User: A proline sits among leucines and isoleucines at this site on the DUF1894 domain-containing protein from a Candidatus Woesearchaeota archaeon. How does my antibody Fv meet it?

Target, possibly one domain of the protein: MIVRRCSTKGAFEAIPEKNINLNLYKIKLKYETIADLPILVLIKYNNYEITCYKNGKLIIRKCEIKEEAEKIANKIYEDAK

Starting Fv: VH: EVKLLESGPGLVQPSQTLSLTCTVSGFSLKREALSWVRQPPGKGLEWIAAIADEYIILYNSALKSRLSINRDTSKSQVFLKMNSLQTEDTAIYFCTRQSSKERDEYWGPGTMVTVSS VL: DIQMTQSPPSLSASLGDKVTITCQASQDISVDLAWYQQKPGKAPRQLIRYTSESLLGTPSRFSGSGSGRDFSFSISNVASEDIASYYCLQMSDEYTFGAGTKLEIK

Folding the sequences together gives this model.
Amino acid sequence: MIVRRCSTKGAFEAIPEKNINLNLYKIKLKYETIADLPILVLIKYNNYEITCYKNGKLIIRKCEIKEEAEKIANKIYEDAK
Amino acid sequence: EVKLLESGPGLVQPSQTLSLTCTVSGFSLKREALSWVRQPPGKGLEWIAAIADEYIILYNSALKSRLSINRDTSKSQVFLKMNSLQTEDTAIYFCTRQSSKERDEYWGPGTMVTVSS
Amino acid sequence: DIQMTQSPPSLSASLGDKVTITCQASQDISVDLAWYQQKPGKAPRQLIRYTSESLLGTPSRFSGSGSGRDFSFSISNVASEDIASYYCLQMSDEYTFGAGTKLEIK
Repeated sequence: MIVRRCSTKGAFEAIPEKNINLNLYKIKLKYETIADLPILVLIKYNNYEITCYKNGKLIIRKCEIKEEAEKIANKIYEDAK
Repeated sequence: EVKLLESGPGLVQPSQTLSLTCTVSGFSLKREALSWVRQPPGKGLEWIAAIADEYIILYNSALKSRLSINRDTSKSQVFLKMNSLQTEDTAIYFCTRQSSKERDEYWGPGTMVTVSS
Repeated sequence: DIQMTQSPPSLSASLGDKVTITCQASQDISVDLAWYQQKPGKAPRQLIRYTSESLLGTPSRFSGSGSGRDFSFSISNVASEDIASYYCLQMSDEYTFGAGTKLEIK
């Protein structure tokens, strides 16, 4: 997993080292869902807003700390199993 | 009470630009995704575009080059533009709010758009 | 692009019948499929999401099943209020509706 800051203020991108098939359905069962669209889901977790792509990419918004973004990403990948 | 209402020009000529507005009430656009779907007379449904926020916009890939979608959350409005209209774009255009396990899906009544010279 | 092949294009049933409509996807879409009802002159209504999850207010006589590429929608005990067109929708990559199935009561 690679976590890097986005050009969008207060956002991080998490990219799995290889493309995965992220189970968006399991994510929706565990998190408040703001939007459910083709190939992605937008969820809320604490004060964070996270876009979860089917290929495993995550956009974690309202997060200013890389280490916190890494923790969130690992939690979401584990919850999708 | 959740409501969605489409408004548009009714009759337009080929090559013109379609501008549609979806006005919503009973919920906040800040927390919801909206889609546009069209239905030519006597035919099936075709999804056009969706917007969840300014960073999350999806288009039907066959139509993408002619489309733009945006919103004004302060006015509770979502806007769709479609350039270079053809007669095949004649349809009823619906806006819809996407369902989740906590919320039902809602549709507007649709607005008829006729593309004819 | 994912194509959806919906069958049959129309069917006629008697009250109380069980009817089945199928959709086949051009590629694996897991369970990312919904079923819609559209009564004449009305907007569509989502009945079932994620293949088999009924929405609030969906009558229990409506059911969905399948996975991967092959999906079915059934109406048990068909009633007169079920006169409508029915559409599948894949939600795996973009949105793609099936061509629809018109249900009539004879």

Reply: The structures are predictions, and every binding verdict comes from scoring their interfaces, not from measurement. Numbering is sequential along each chain; H: and L: mark the heavy and light chains, and target residues have no prefix.

That proline, Pro38, lies against H:Leu58 and L:Tyr95. H:Ile56 covers Leu40 and Leu42, while L:Tyr50 rests on Tyr25 and Lys28. Salt bridges reach Glu32, Asp36, Lys54 and Arg61.

User: What does H:L58F/H:S99N do?

Reply: Predicted binding is weaker. H:Leu58 originally sits against Leu37 and Pro38, and H:Ser99 grazes Asp36. The variant cannot be placed reliably, and neither mutation can be blamed separately.

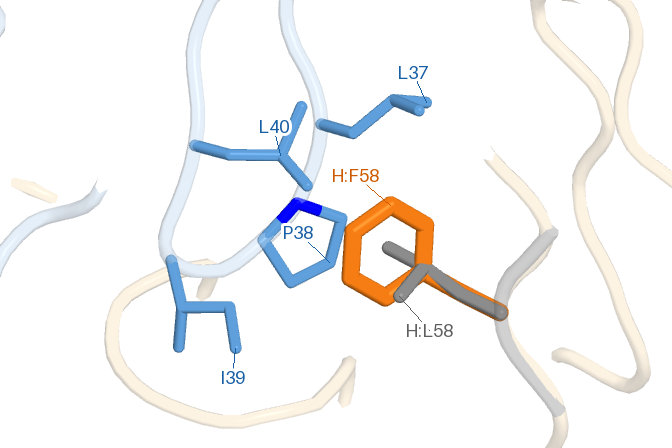
H:L58F overlaid on the earlier pose near Leu37 and Pro38, with the old side chain gray, the new orange and target residues blue. In every panel, a dashed line is a polar contact in that particular model; some don't hold up in repeat predictions, and the text doesn't count them.

User: And H:L58K alone?

Reply: It is predicted to be damaging. No dependable pose emerges, but a positive charge plausibly suits the nonpolar Leu37 and Pro38 poorly.

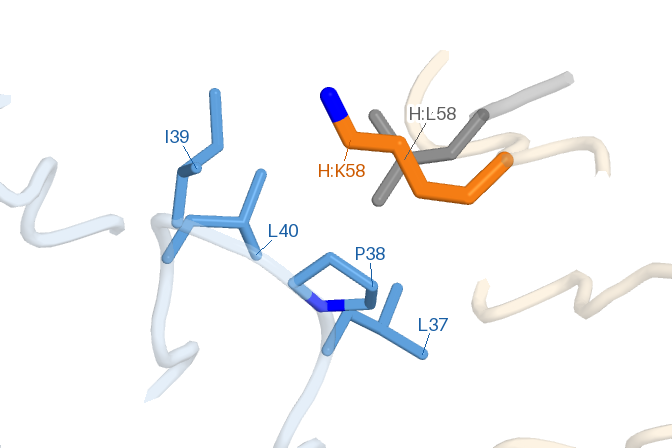
H:L58K beside Leu37, Pro38, Ile39 and Leu40.

User: How about H:A50P/H:K101Y?

Reply: The pair is inferior by the score. H:Ala50 only brushes Leu37, and H:Lys101 has no consistent partner. Proline might distort the backbone, though the variant's uncertain placement leaves that speculative.

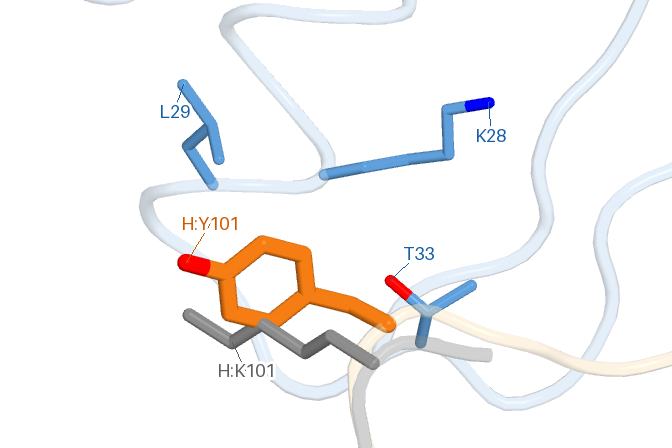
H:K101Y overlaid on the earlier pose near Lys28, Leu29 and Thr33.

User: What happens with H:Y55I/H:R103I?

Reply: Predicted binding is reduced. H:Tyr55 leans on Thr8 in the incumbent, whereas H:Arg103 holds nothing steadily. Without a trustworthy pose for the isoleucines, the cause stays open.

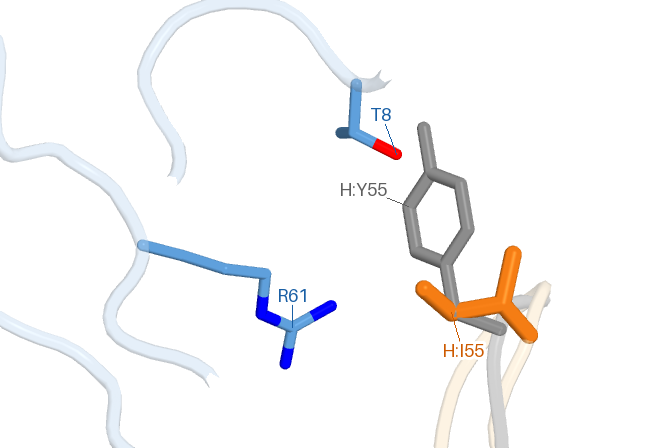
H:Y55I overlaid on the earlier pose near Thr8 and Arg61.

User: And L:S92E?

Reply: Predicted binding is essentially unchanged, so the incumbent stays. Serine hydrogen-bonds to Lys54; glutamate lies along that lysine, forming a salt bridge and a backbone hydrogen bond. Meanwhile H:Ile56 loses Thr51, which may offset any benefit.

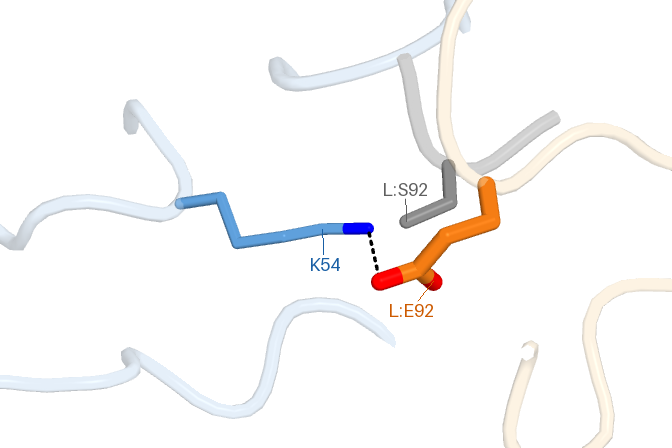
L:S92E beside Lys54.

User: What about L:Y50R/L:D93E?

Reply: This is a predicted loss. L:Tyr50 lies against Tyr25 and Lys28 and hydrogen-bonds to Lys28 and Asp36, while L:Asp93 meets Ile39. The new pose is unreliable, but trading a ring for a positive charge beside Lys28 is a plausible cost.

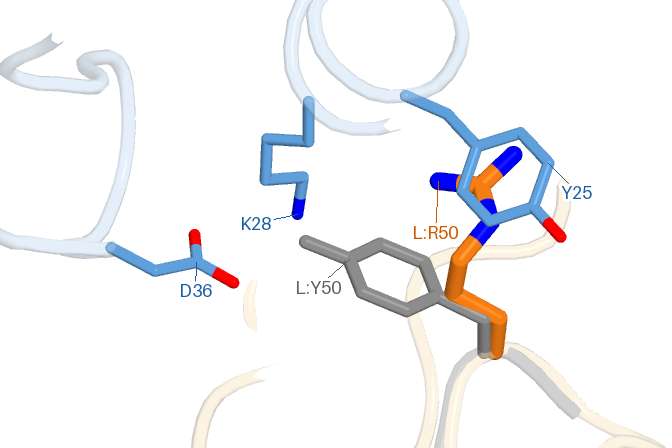
L:Y50R overlaid on the earlier pose near Tyr25, Lys28 and Asp36.

User: How does H:Y55Q/L:D93F fare?

Reply: It is predicted to be tolerated, without displacing the incumbent. H:Gln55 exchanges the Thr8 contact for a hydrogen bond to Arg61, and L:Phe93 only skims Pro38, Ile39 and Lys54. H:Trp47 gains Pro38 and L:Tyr95 gains Leu37, so the changes may balance.

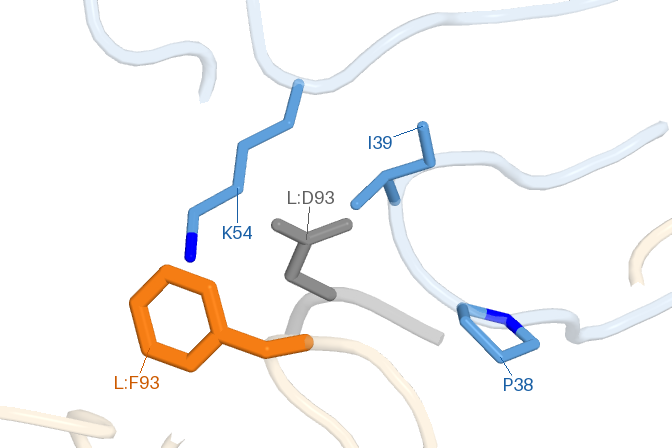
L:D93F beside Pro38, Ile39 and Lys54.

User: And H:K101L/L:Y50A?

Reply: Predicted binding is weaker. Alanine can supply neither the ring nor the hydroxyl of L:Tyr50, and the complex has no reliable arrangement. Both variants replacing this tyrosine suffer, suggesting it matters, although neither isolates it.

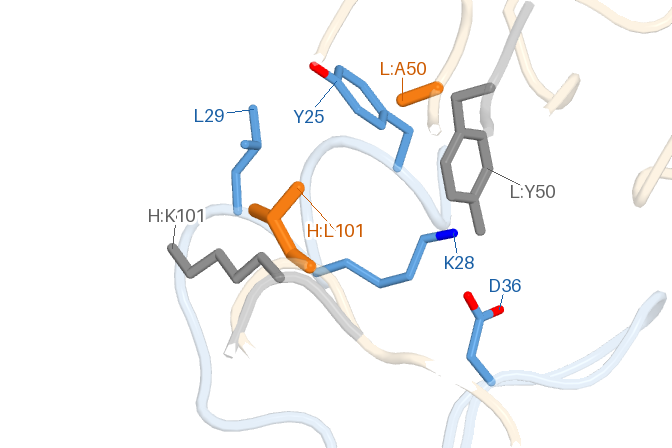
L:Y50A/H:K101L with Tyr25, Lys28, Leu29 and Asp36.

User: What does H:R103Y do?

Reply: It is about level by the score, and the incumbent remains. Neither side chain engages the target consistently, which probably explains the indifference.

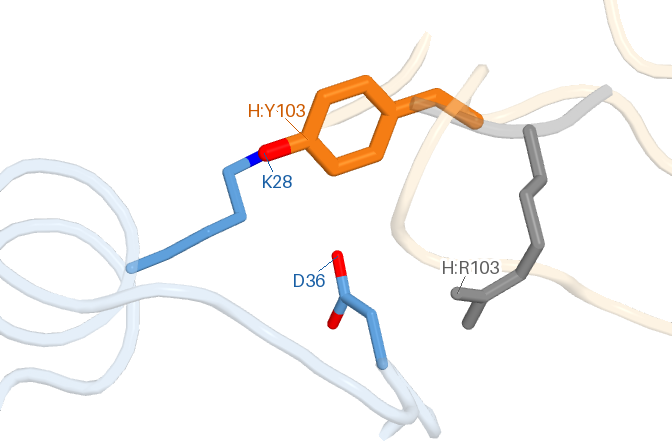
H:R103Y near Lys28 and Asp36, with the old binder overlaid on the new pose.

User: How about L:M91S?

Reply: Predicted binding is improved, making this the incumbent. Methionine grazes Pro38 and Ile39; serine grazes only Pro38. Those contacts do not explain the gain, though a smaller side chain might let neighbouring loops settle.

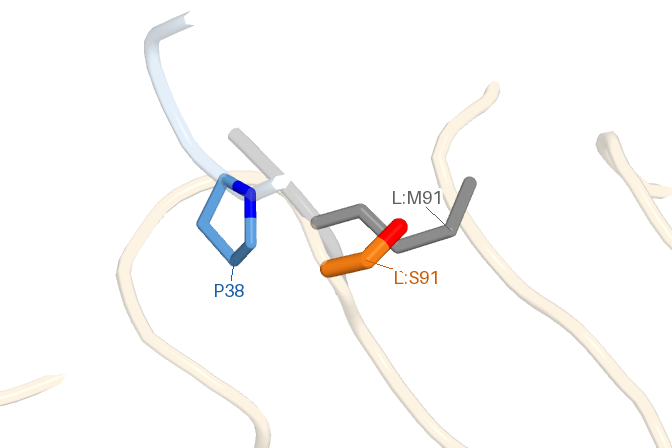
L:M91S beside Pro38.

User: On that background, what of H:A33L/H:Q98R?

Reply: The pair is predicted to be damaging. Leucine shifts the contact at H:33 from Ala35 to Leu37, and arginine replaces a hydrogen bond to the Asp36 backbone with a salt bridge. Despite added packing elsewhere, polar links to Tyr25, Leu29 and Lys54 disappear. The extra bulk may shift the binder.

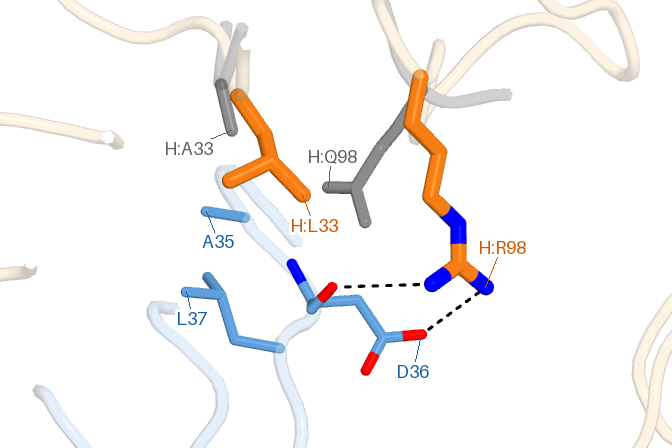
H:A33L/H:Q98R with Ala35, Asp36 and Leu37.

User: And H:R103V/L:D93G?

Reply: Predicted binding is reduced. Valine gives up the light touch that H:Arg103 now has on Thr33 and Ile34, while glycine skims Pro38 and Ile39 as aspartate does. Such small changes explain little; glycine may loosen the loop.

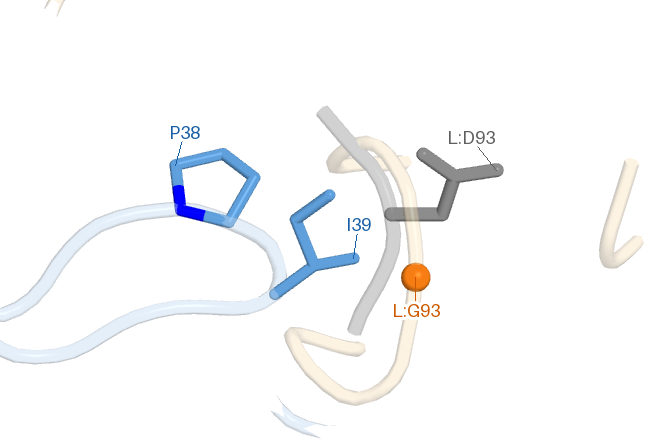
L:D93G beside Pro38 and Ile39.

User: What happens with H:E54Y/H:E102K?

Reply: A predicted gain follows, and both mutations carry forward. H:Glu54 has no regular partner, but tyrosine lies against Leu42, Glu49 and Arg61 and hydrogen-bonds to Glu49. The salt bridges from H:Asp53 to Arg61 and L:Asp32 to Lys54 are lost. H:102 stays disengaged, so the tyrosine, suited to this mixed polar and nonpolar patch, is the likelier contributor, though untested alone.

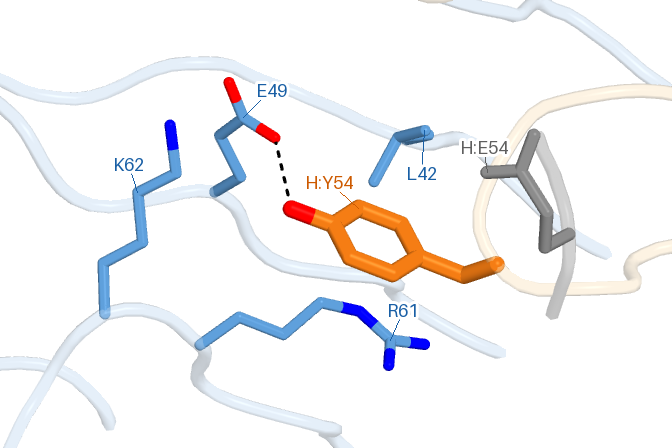
H:E54Y with Leu42, Glu49, Arg61 and Lys62.

User: How does H:L58D/H:K101P fare?

Reply: By the score, it is inferior. Aspartate loses leucine's packing and merely brushes Pro38. Proline meets Lys28 and Leu29 but lacks the hydrogen bond H:Lys101 now makes to the Leu29 backbone, and L:Tyr50 loses its packing against Lys28. Either mutation could be responsible.

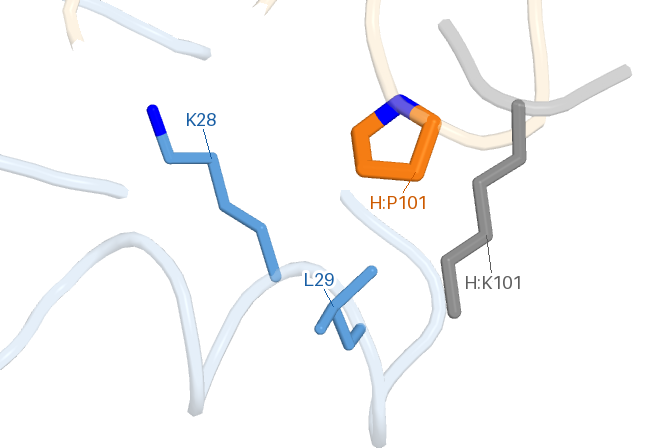
H:K101P near Lys28 and Leu29, with the old binder overlaid on the new pose.

User: And H:E32Y/H:L58D?

Reply: Predicted binding is about the same, leaving the incumbent in place. H:32 grazes Ile34 either way, and H:Asp58 only skims Leu37 and Pro38. Leucine's packing thus seems dispensable here, pointing toward proline in the previous loss, unless H:Tyr32 compensates.

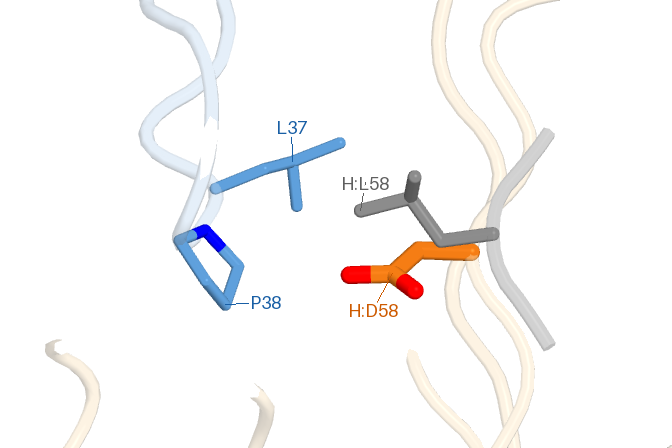
H:L58D beside Leu37 and Pro38.

User: What about H:L58Y/H:S100V?

Reply: Predicted binding is stronger, and this becomes the incumbent. Tyrosine keeps the packing against Pro38 but not Leu37, while valine settles against Thr33, which serine hardly reaches. H:Ala33 loses Ala35. Valine's branched, nonpolar side chain may suit threonine's methyl group, but the credit cannot be divided.

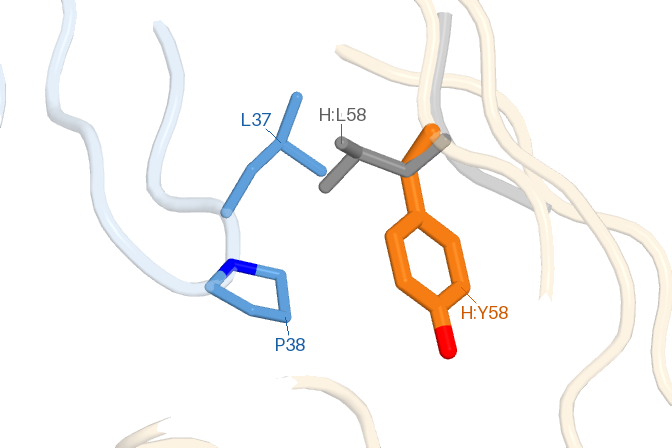
H:L58Y beside Leu37 and Pro38.

User: And H:D53S/L:S92E?

Reply: The result is a predicted loss. H:Ser53 removes a negative charge near Glu49, and H:Arg31 gains a salt bridge to Glu32. L:Glu92 also forms one, to Lys54, but gives up serine's hydrogen bonding there. That trade may be costly, since the earlier, tolerated L:S92E has a backbone hydrogen bond, but H:D53S could also contribute.

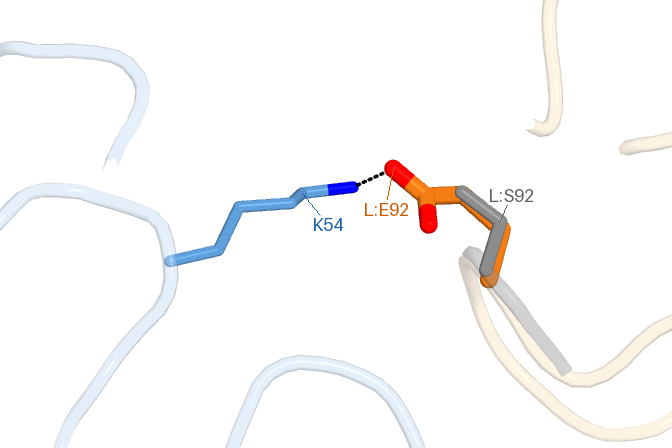
L:S92E beside Lys54.

User: Which design comes out best, and what does this target want?

Reply: The best carries H:E54Y/H:L58Y/H:S100V/H:E102K/L:M91S. It is far superior to the start by the score, with a confidently predicted interface.

Its sequence: VH: EVKLLESGPGLVQPSQTLSLTCTVSGFSLKREALSWVRQPPGKGLEWIAAIADYYIIYYNSALKSRLSINRDTSKSQVFLKMNSLQTEDTAIYFCTRQSVKKRDEYWGPGTMVTVSS VL: DIQMTQSPPSLSASLGDKVTITCQASQDISVDLAWYQQKPGKAPRQLIRYTSESLLGTPSRFSGSGSGRDFSFSISNVASEDIASYYCLQSSDEYTFGAGTKLEIK

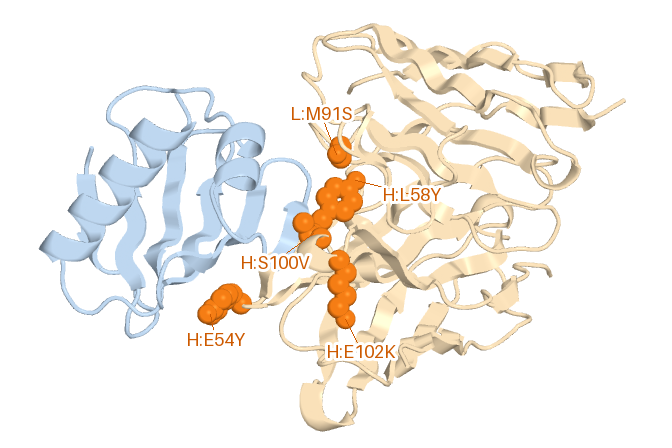
The final complex, with the target pale blue, the binder pale orange and side chains differing from the start as orange spheres.

The predictions favor aromatic and nonpolar packing edged with hydrogen bonds. H:Tyr58 and L:Tyr95 meet Pro38, H:Ile56 covers Leu40 and Leu42, and H:Val100 meets Thr33. Tyrosines suit the mixed patches: H:Tyr54 at Leu42, Glu49 and Arg61, and L:Tyr50 at Tyr25, Lys28 and Asp36. L:Ser92 hydrogen-bonds to Lys54, and H:Arg31 pairs with Glu49. A small serine at L:91 is the only gain traced to a single mutation.

They disfavor lysine at H:58 and, on the less certain evidence of paired mutations, replacing L:Tyr50, enlarging H:33 and H:98 together, or putting proline at H:50 or H:101. Adding a salt bridge is no assurance of stronger predicted binding.